A binder at this site had to cover exposed hydrophobic side chains while accommodating the lysines among them. The surface, formed by a helix and neighboring loops, belongs to a lipocalin/cytosolic fatty-acid binding domain-containing protein from Bursaphelenchus. The structures and outcomes described here came from a structure prediction model, so any effect on binding is at best a reasonable guess and was not measured.

Target sequence: MAVELNDKQKLLLGEWKLESSENFDNYMKEIGIGLLKRKAGAVTKPNLKLSFDGTEWKVQVISTFKNDEWHFKLNEKARHHTIDGREFYIVAELTDDGKMIERQSNVEGDNSVTSVITRWVDEQGRLVAHMKANNVEAYRYYVRA

Starting minibinder, 63 residues: QNKLEEFIRRLIEAIAPIFKAFVEFLNDDDDGVSPEERRREIRDFIEIMEELFRKFIEKLREQ

In silico complex, binder last:
Amino acid sequence: MAVELNDKQKLLLGEWKLESSENFDNYMKEIGIGLLKRKAGAVTKPNLKLSFDGTEWKVQVISTFKNDEWHFKLNEKARHHTIDGREFYIVAELTDDGKMIERQSNVEGDNSVTSVITRWVDEQGRLVAHMKANNVEAYRYYVRA
Amino acid sequence: QNKLEEFIRRLIEAIAPIFKAFVEFLNDDDDGVSPEERRREIRDFIEIMEELFRKFIEKLREQ
Repeated sequence: MAVELNDKQKLLLGEWKLESSENFDNYMKEIGIGLLKRKAGAVTKPNLKLSFDGTEWKVQVISTFKNDEWHFKLNEKARHHTIDGREFYIVAELTDDGKMIERQSNVEGDNSVTSVITRWVDEQGRLVAHMKANNVEAYRYYVRA
Repeated sequence: QNKLEEFIRRLIEAIAPIFKAFVEFLNDDDDGVSPEERRREIRDFIEIMEELFRKFIEKLREQ
């Protein structure tokens, strides 16, 4: 089934370079990331690429350490093995005002802390990633590459 | 050109804080870390170094 994106949703498409983060270390602690992987996450400045083929979204993370890629259809459960070594089901929703909301749930037998990750393009033209786990929130800000 | 040198510089800059954190972790005998947590950090360090070394080798072969 082909899906057409509105103008605000289309803003997400393209390649983005990490500029800054807020509270990212505390978020990583909350979701159970160990000391050394948090240090790796803190020093990494990944590029993020979002694309849509009319049916599936693709997210690519490109960095000095490790690359990641996952695919999903909106509102359908998909499985994602995160770059930090955790595994989740995800369901992604895309709002009319251009927010991509990714909701994690646990795979069978796993009690890892789950996150909700919301991405949108702000009035300054930055891609904002908001991450929330329990009561801990973090932001990452990207500029077009 | 100098693309290899710039890649190596960035790689070293990324490695240094990770290596420092690992050495500090190993030297902190009284940090309250469980045996399982200690094994995880050692495994994580090995994984990180392996991935960085693999990327370094790939870059050398492009030359």

The starting binder presented two helices. On the first, Ala14, Pro17, Ile18, Ala21, Phe22 and Phe25 lay against the target's Leu35-to-Val43 stretch and Phe65. On the second, Glu41 hydrogen-bonded to the target backbone, Asp44 and Glu47 paired with target Lys37, and Ile48, Glu51, Leu52 and Lys55 gathered around target Phe65. Each candidate carried two binder mutations and was compared with the current lead, initially this design.

The first candidate, A21E with K55G, underperformed in silico. On the first helix, Ala21 had rested against target Lys39, whereas the glutamate lay against Leu35 and Leu36, bringing charge to a nonpolar patch. Lys55 had hydrogen-bonded to the backbone of target Ser63 and Thr64 and leaned on Phe65, which glycine only grazed. Binder Lys59 picked up the Ser63 bond, but glycine may also have weakened the helix.

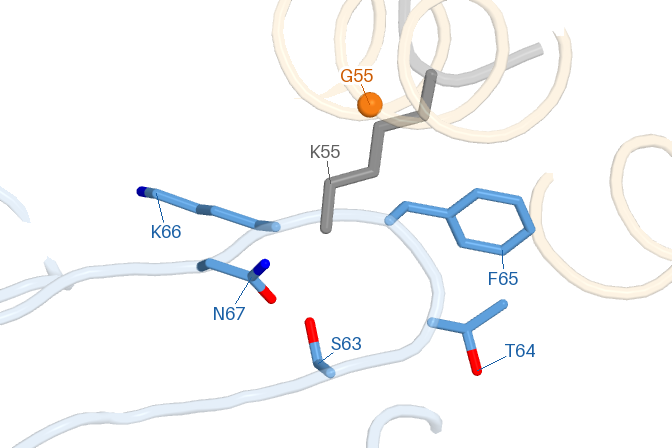
K55G beside target Ser63 to Asn67, with the old side chain gray, the new one orange and target residues blue. These views use one predicted model apiece and draw its polar contacts as dashes; a bond that most other predictions lack is treated as absent in the text.

F7H with A14I outperformed the starting design in silico and became the current lead. Position 7 made no lasting target contact as either residue. At position 14, alanine had touched target Phe65, while isoleucine settled against Thr64, plausibly supplying more nonpolar surface beside that loop. Binder Glu47 gained a salt bridge to Lys66 and Ile48 reached Ala40, although Lys55 lost part of its hold on the loop. Position 14 was the likelier contributor, but it was not tested alone.

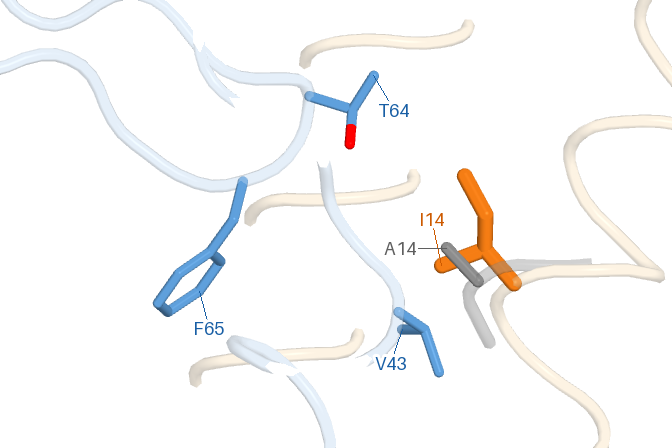
A14I near target Val43, Thr64 and Phe65.

Combining I14Q and D44N was predicted to be very harmful. Glutamine exchanged the nonpolar contact with target Thr64 for a hydrogen bond. Asn44, on the second helix, still lay against target Lys37 but lacked the charge for the aspartate's salt bridge. Binder Ile18 also lost contact with Val43.

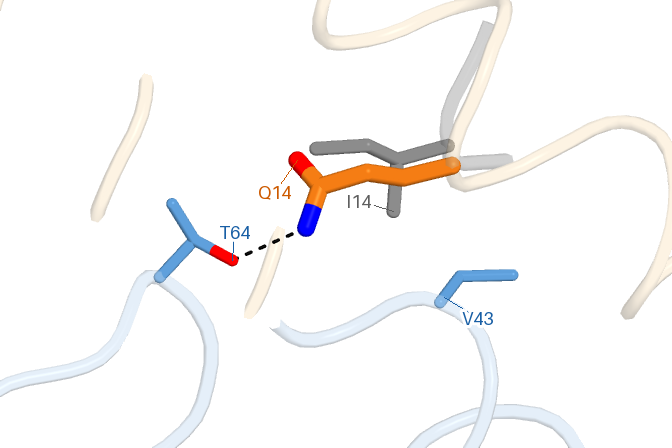
I14Q with target Val43 and Thr64.

The candidate carrying F45E and E51D underperformed badly in silico. Phe45 had covered target Leu36, and Glu51 had lain along Phe65 and Lys66. The mutant could not be placed reliably on the target, so its contacts were unknown. A carboxylate facing leucine was a plausible liability, though the shorter acid at position 51 may have contributed.

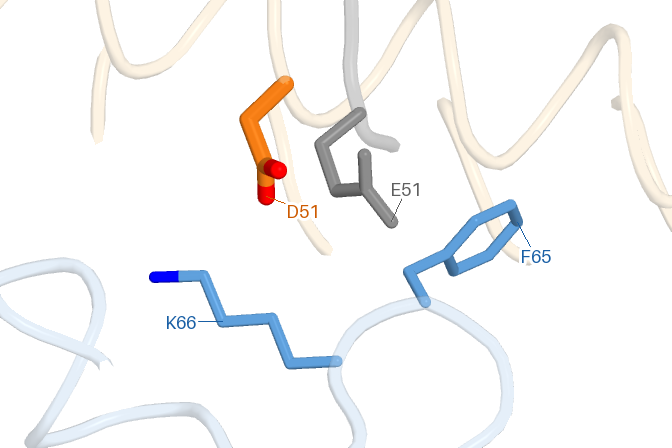
E51D at target Phe65 and Lys66.

F22L and D44E together were predicted to be harmful. Leu22 preserved the phenylalanine's contact with target Leu36. Glu44 kept its negative charge and still touched Lys37, yet the salt bridge disappeared, suggesting that the extra methylene misplaced the carboxylate. Binder Glu41 also lost contact with Gly34.

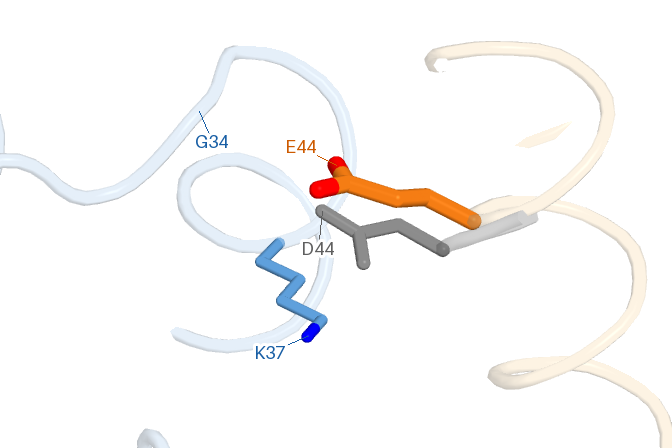
D44E alongside target Gly34 and Lys37.

With I48D and E51K, the binder underperformed the current lead in silico. Ile48 had sat among target Leu36, Lys37, Ala40 and Phe65. In a shifted pose, the aspartate kept Phe65 and formed a salt bridge with Lys66, while Lys51 gave up the glutamate's contacts with both. The new ion pair apparently could not compensate for losing a central hydrophobic side chain and placing a positive charge near the target's lysines.

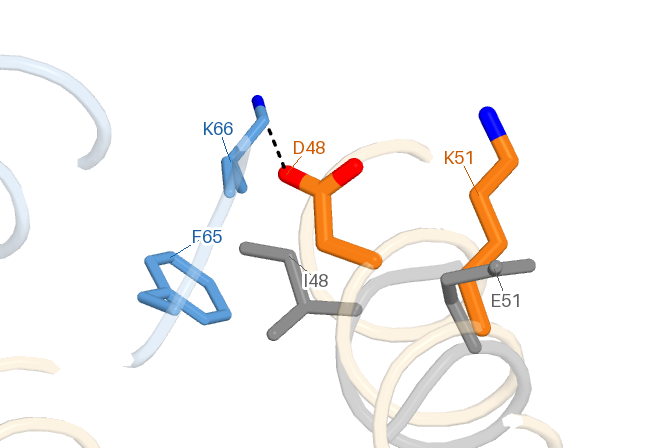
I48D and E51K near target Phe65 and Lys66, with the old binder laid onto the new pose.

The pairing of I14Q with I18L was also predicted to be harmful. Gln14 again hydrogen-bonded to target Thr64, and Leu18 met the same Lys39, Ala40 and Val43 as isoleucine had. The contacts offered no clear explanation, although both Gln14 candidates had now fallen behind, consistent with a nonpolar preference there.

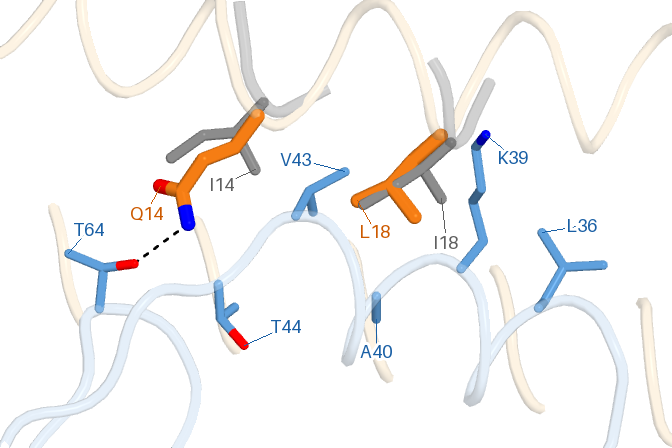
I18L and I14Q among target Leu36, Lys39, Ala40, Val43, Thr44 and Thr64.

E41A with L52S underperformed by a wide margin in silico. Glu41 had lain against target Gly34 and Leu35 and hydrogen-bonded to the backbone of Leu35 and Leu36. A carboxylate suits this location because amide groups at the start of a helix lack partners within it. Alanine could not form these bonds and only brushed Leu36. Position 52 was marginal to the interface as either leucine or serine.

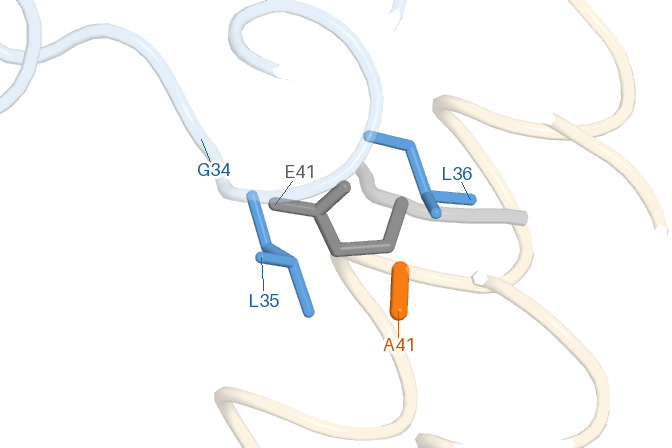
E41A opposite target Gly34, Leu35 and Leu36.

When E41A was instead combined with L52M, the change was again predicted to be strongly harmful. Met52 made fuller contact with target Phe65, and binder Arg40 gained a hydrogen bond to the Gly32 backbone, but the Glu41 bonds were still missing. Similar outcomes with polar and hydrophobic residues at position 52 pointed to E41A as the main cause.

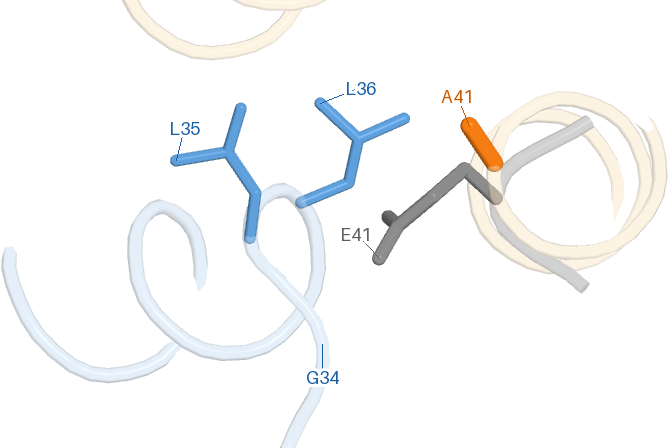
E41A in the L52M candidate, with target Gly34, Leu35 and Leu36.

I18A and E51Q produced a candidate that underperformed severely in silico. Ala18 abandoned the isoleucine's contacts with target Lys39, Ala40 and Val43 and scarcely reached Leu36, while binder Phe25 and Ile48 lost Leu35 and Ala40, respectively. Gln51 retained the contacts with Phe65 and Lys66, so lost hydrophobic bulk at position 18 was the more likely explanation.

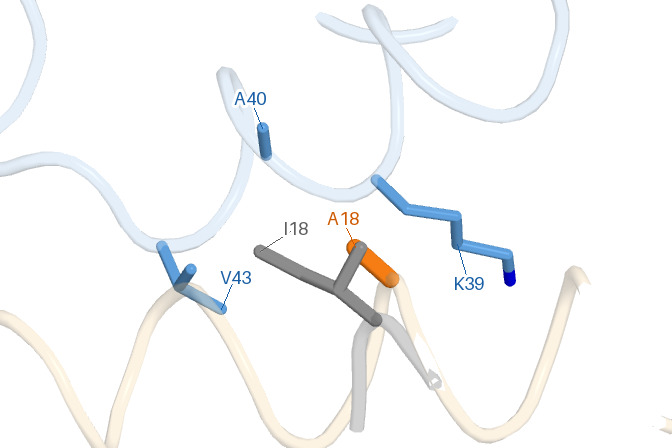
I18A facing target Lys39, Ala40 and Val43.

I14L with F45M was predicted to be harmless, performing about as well as the current lead, which was retained. Leu14 rested on target Val43 in place of Thr64, and Met45 covered Leu36 as phenylalanine had. Both positions seemed to accept a different shape when the side chain remained hydrophobic.

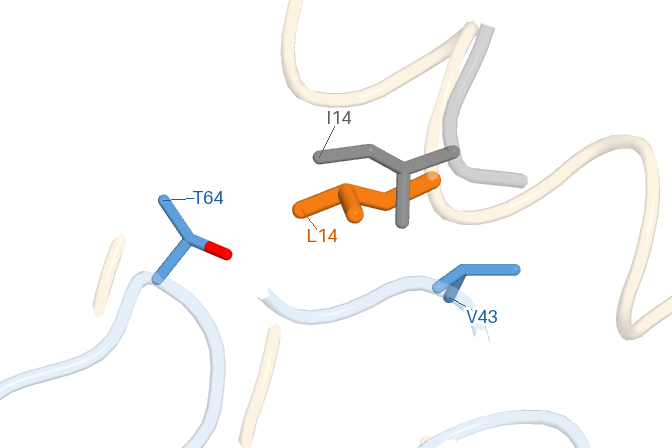
I14L with target Val43 and Thr64.

Introducing I18Y and E47Y was predicted to be highly harmful. Tyr18 touched the same target residues as isoleucine, but its ring may have crowded the interface, since binder Ile48 lost Ala40. Tyr47 lay against Lys37 and hydrogen-bonded to Lys66 and the backbone of target Ile83. These interactions replaced the glutamate's salt bridges to Lys37 and Lys66, probably a poor exchange on so cationic a surface.

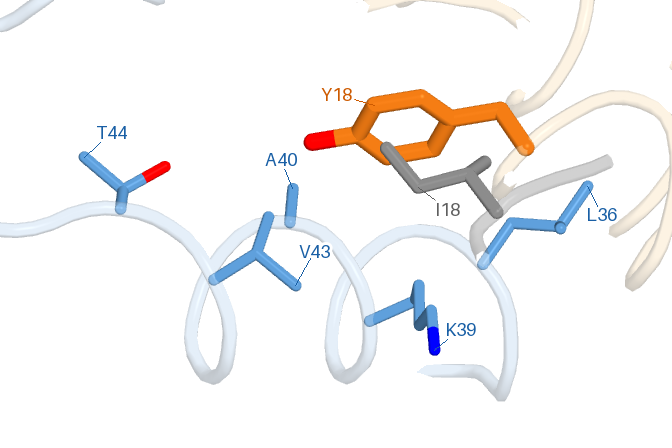
I18Y among target Leu36, Lys39, Ala40, Val43 and Thr44.

The D44F and I48L candidate greatly underperformed in silico. No dependable pose emerged to show what became of the contacts with target Leu36, Lys37, Ala40 and Phe65. Phenylalanine necessarily removed the charge that had paired with Lys37, and the separate effect of leucine at position 48 remained unknown.

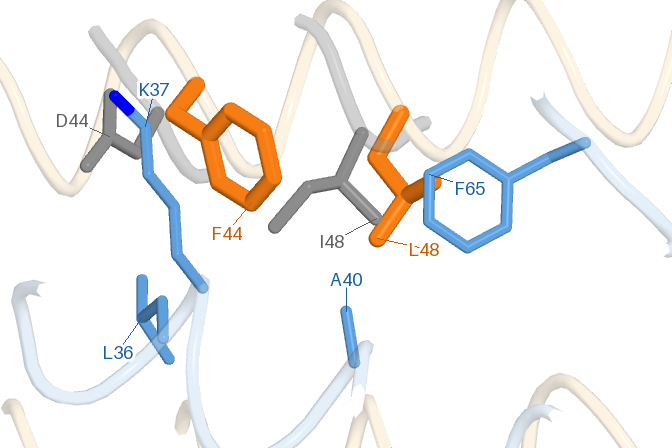
I48L and D44F near target Leu36, Lys37, Ala40 and Phe65.

F25M with D44L was likewise predicted to be very harmful. Phe25 had covered target Leu35, but the mutant's placement was too uncertain to tell whether methionine did so. Every replacement of Asp44, whether neutral, longer or hydrophobic, had now accompanied a decline. This suggested that its salt bridge to Lys37 mattered, although a second mutation was always present.

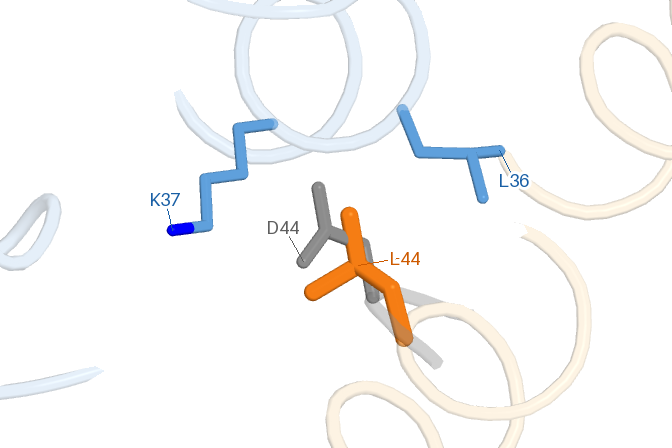
D44L beside target Leu36 and Lys37.

E13Y with P17V was predicted to be helpful, and this candidate became the current lead. Glu13 had made no persistent contact, whereas tyrosine reached target Val43. Val17 kept the proline's contact with Val43 and restored a backbone amide hydrogen within the first helix. Binder Leu11 gained Thr64 and Lys55 regained Phe65, while Ile18 lost Val43, Ile48 lost Ala40 and Glu47 lost its Lys66 salt bridge. Better coverage of Val43 or a more regular helix could explain the gain.

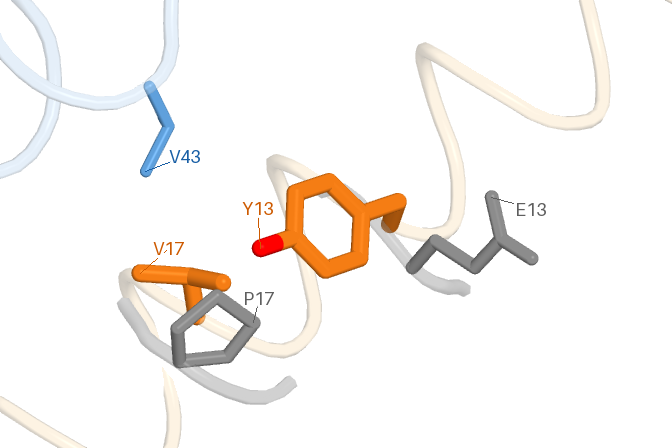
P17V and E13Y around target Val43.

Against this lead, R40L with E41K underperformed heavily in silico. Arg40 had only skimmed target Gly32 and Gly34, and leucine made no consistent contact. Lys41 touched Leu36 but could not accept the backbone hydrogen bonds that glutamate had. Binder Phe25 lost Leu35 and Asp44 lost packing against Lys37. As with alanine, the likely problem was the missing carboxylate at the start of the target helix.

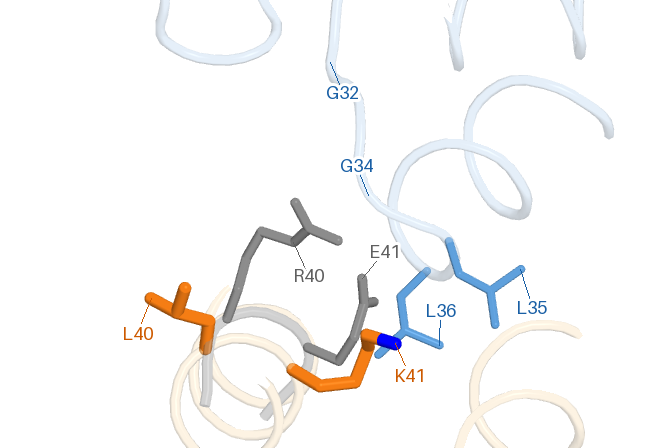
E41K and R40L near target Gly32, Gly34, Leu35 and Leu36.

F45V with E51S was predicted to be harmless, with no clear advantage, and the current lead stayed in place. Val45 still met target Leu36, and Ser51 still met Phe65 and Lys66. Neither an aromatic ring at position 45 nor a charge at position 51 therefore appeared essential, which suggested that F45E and I18A had weighed more than their partners in the earlier declines.

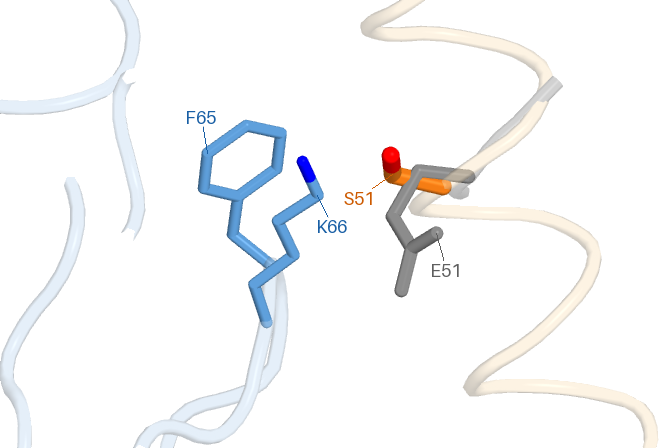
E51S at target Phe65 and Lys66.

The best design overall carried F7H, E13Y, A14I and P17V. It outperformed the starting binder in silico, and its interface was predicted with confidence.

Final sequence: QNKLEEHIRRLIYIIAVIFKAFVEFLNDDDDGVSPEERRREIRDFIEIMEELFRKFIEKLREQ

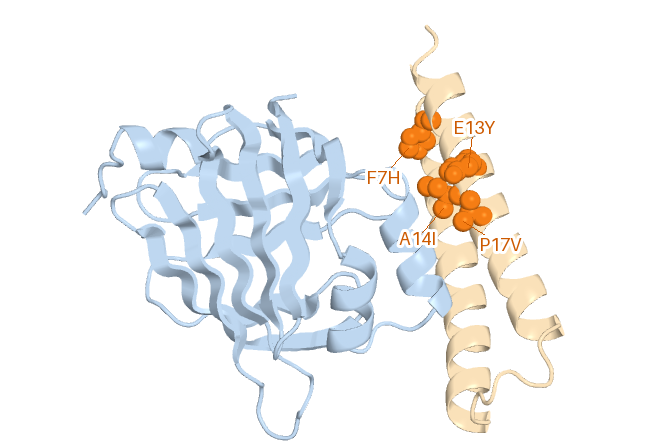
The final complex, with the target pale blue, the binder pale orange and side chains that differ from the start as orange spheres.

Taken together, the predictions favored a hydrophobic binder face bordered by precisely placed acids, although the paired mutations left individual contributions inferred. The best-supported requirements were Glu41, accepting hydrogen bonds from the backbone of target Leu35 and Leu36, and Asp44, paired with target Lys37. Glu47 supplied further charge against that lysine. Among the nonpolar positions, the predictions favored isoleucine at 18 against target Lys39 and Ala40, and at 48 against Leu36, Lys37 and Phe65. They also favored isoleucine or leucine at 14, with Tyr13 and Val17 covering target Val43. Phe22 and Phe25 remained over the target's leucines, and Lys55 held the loop from Ser63 to Asn67. Position 45 accepted phenylalanine, methionine or valine, and position 51 accepted serine. The changes to avoid were replacing Glu41 or Asp44, shrinking or enlarging Ile18, introducing glutamine at 14 or glycine at 55, and placing acids at 21, 45 or 48, where they would face the target's hydrophobic patch.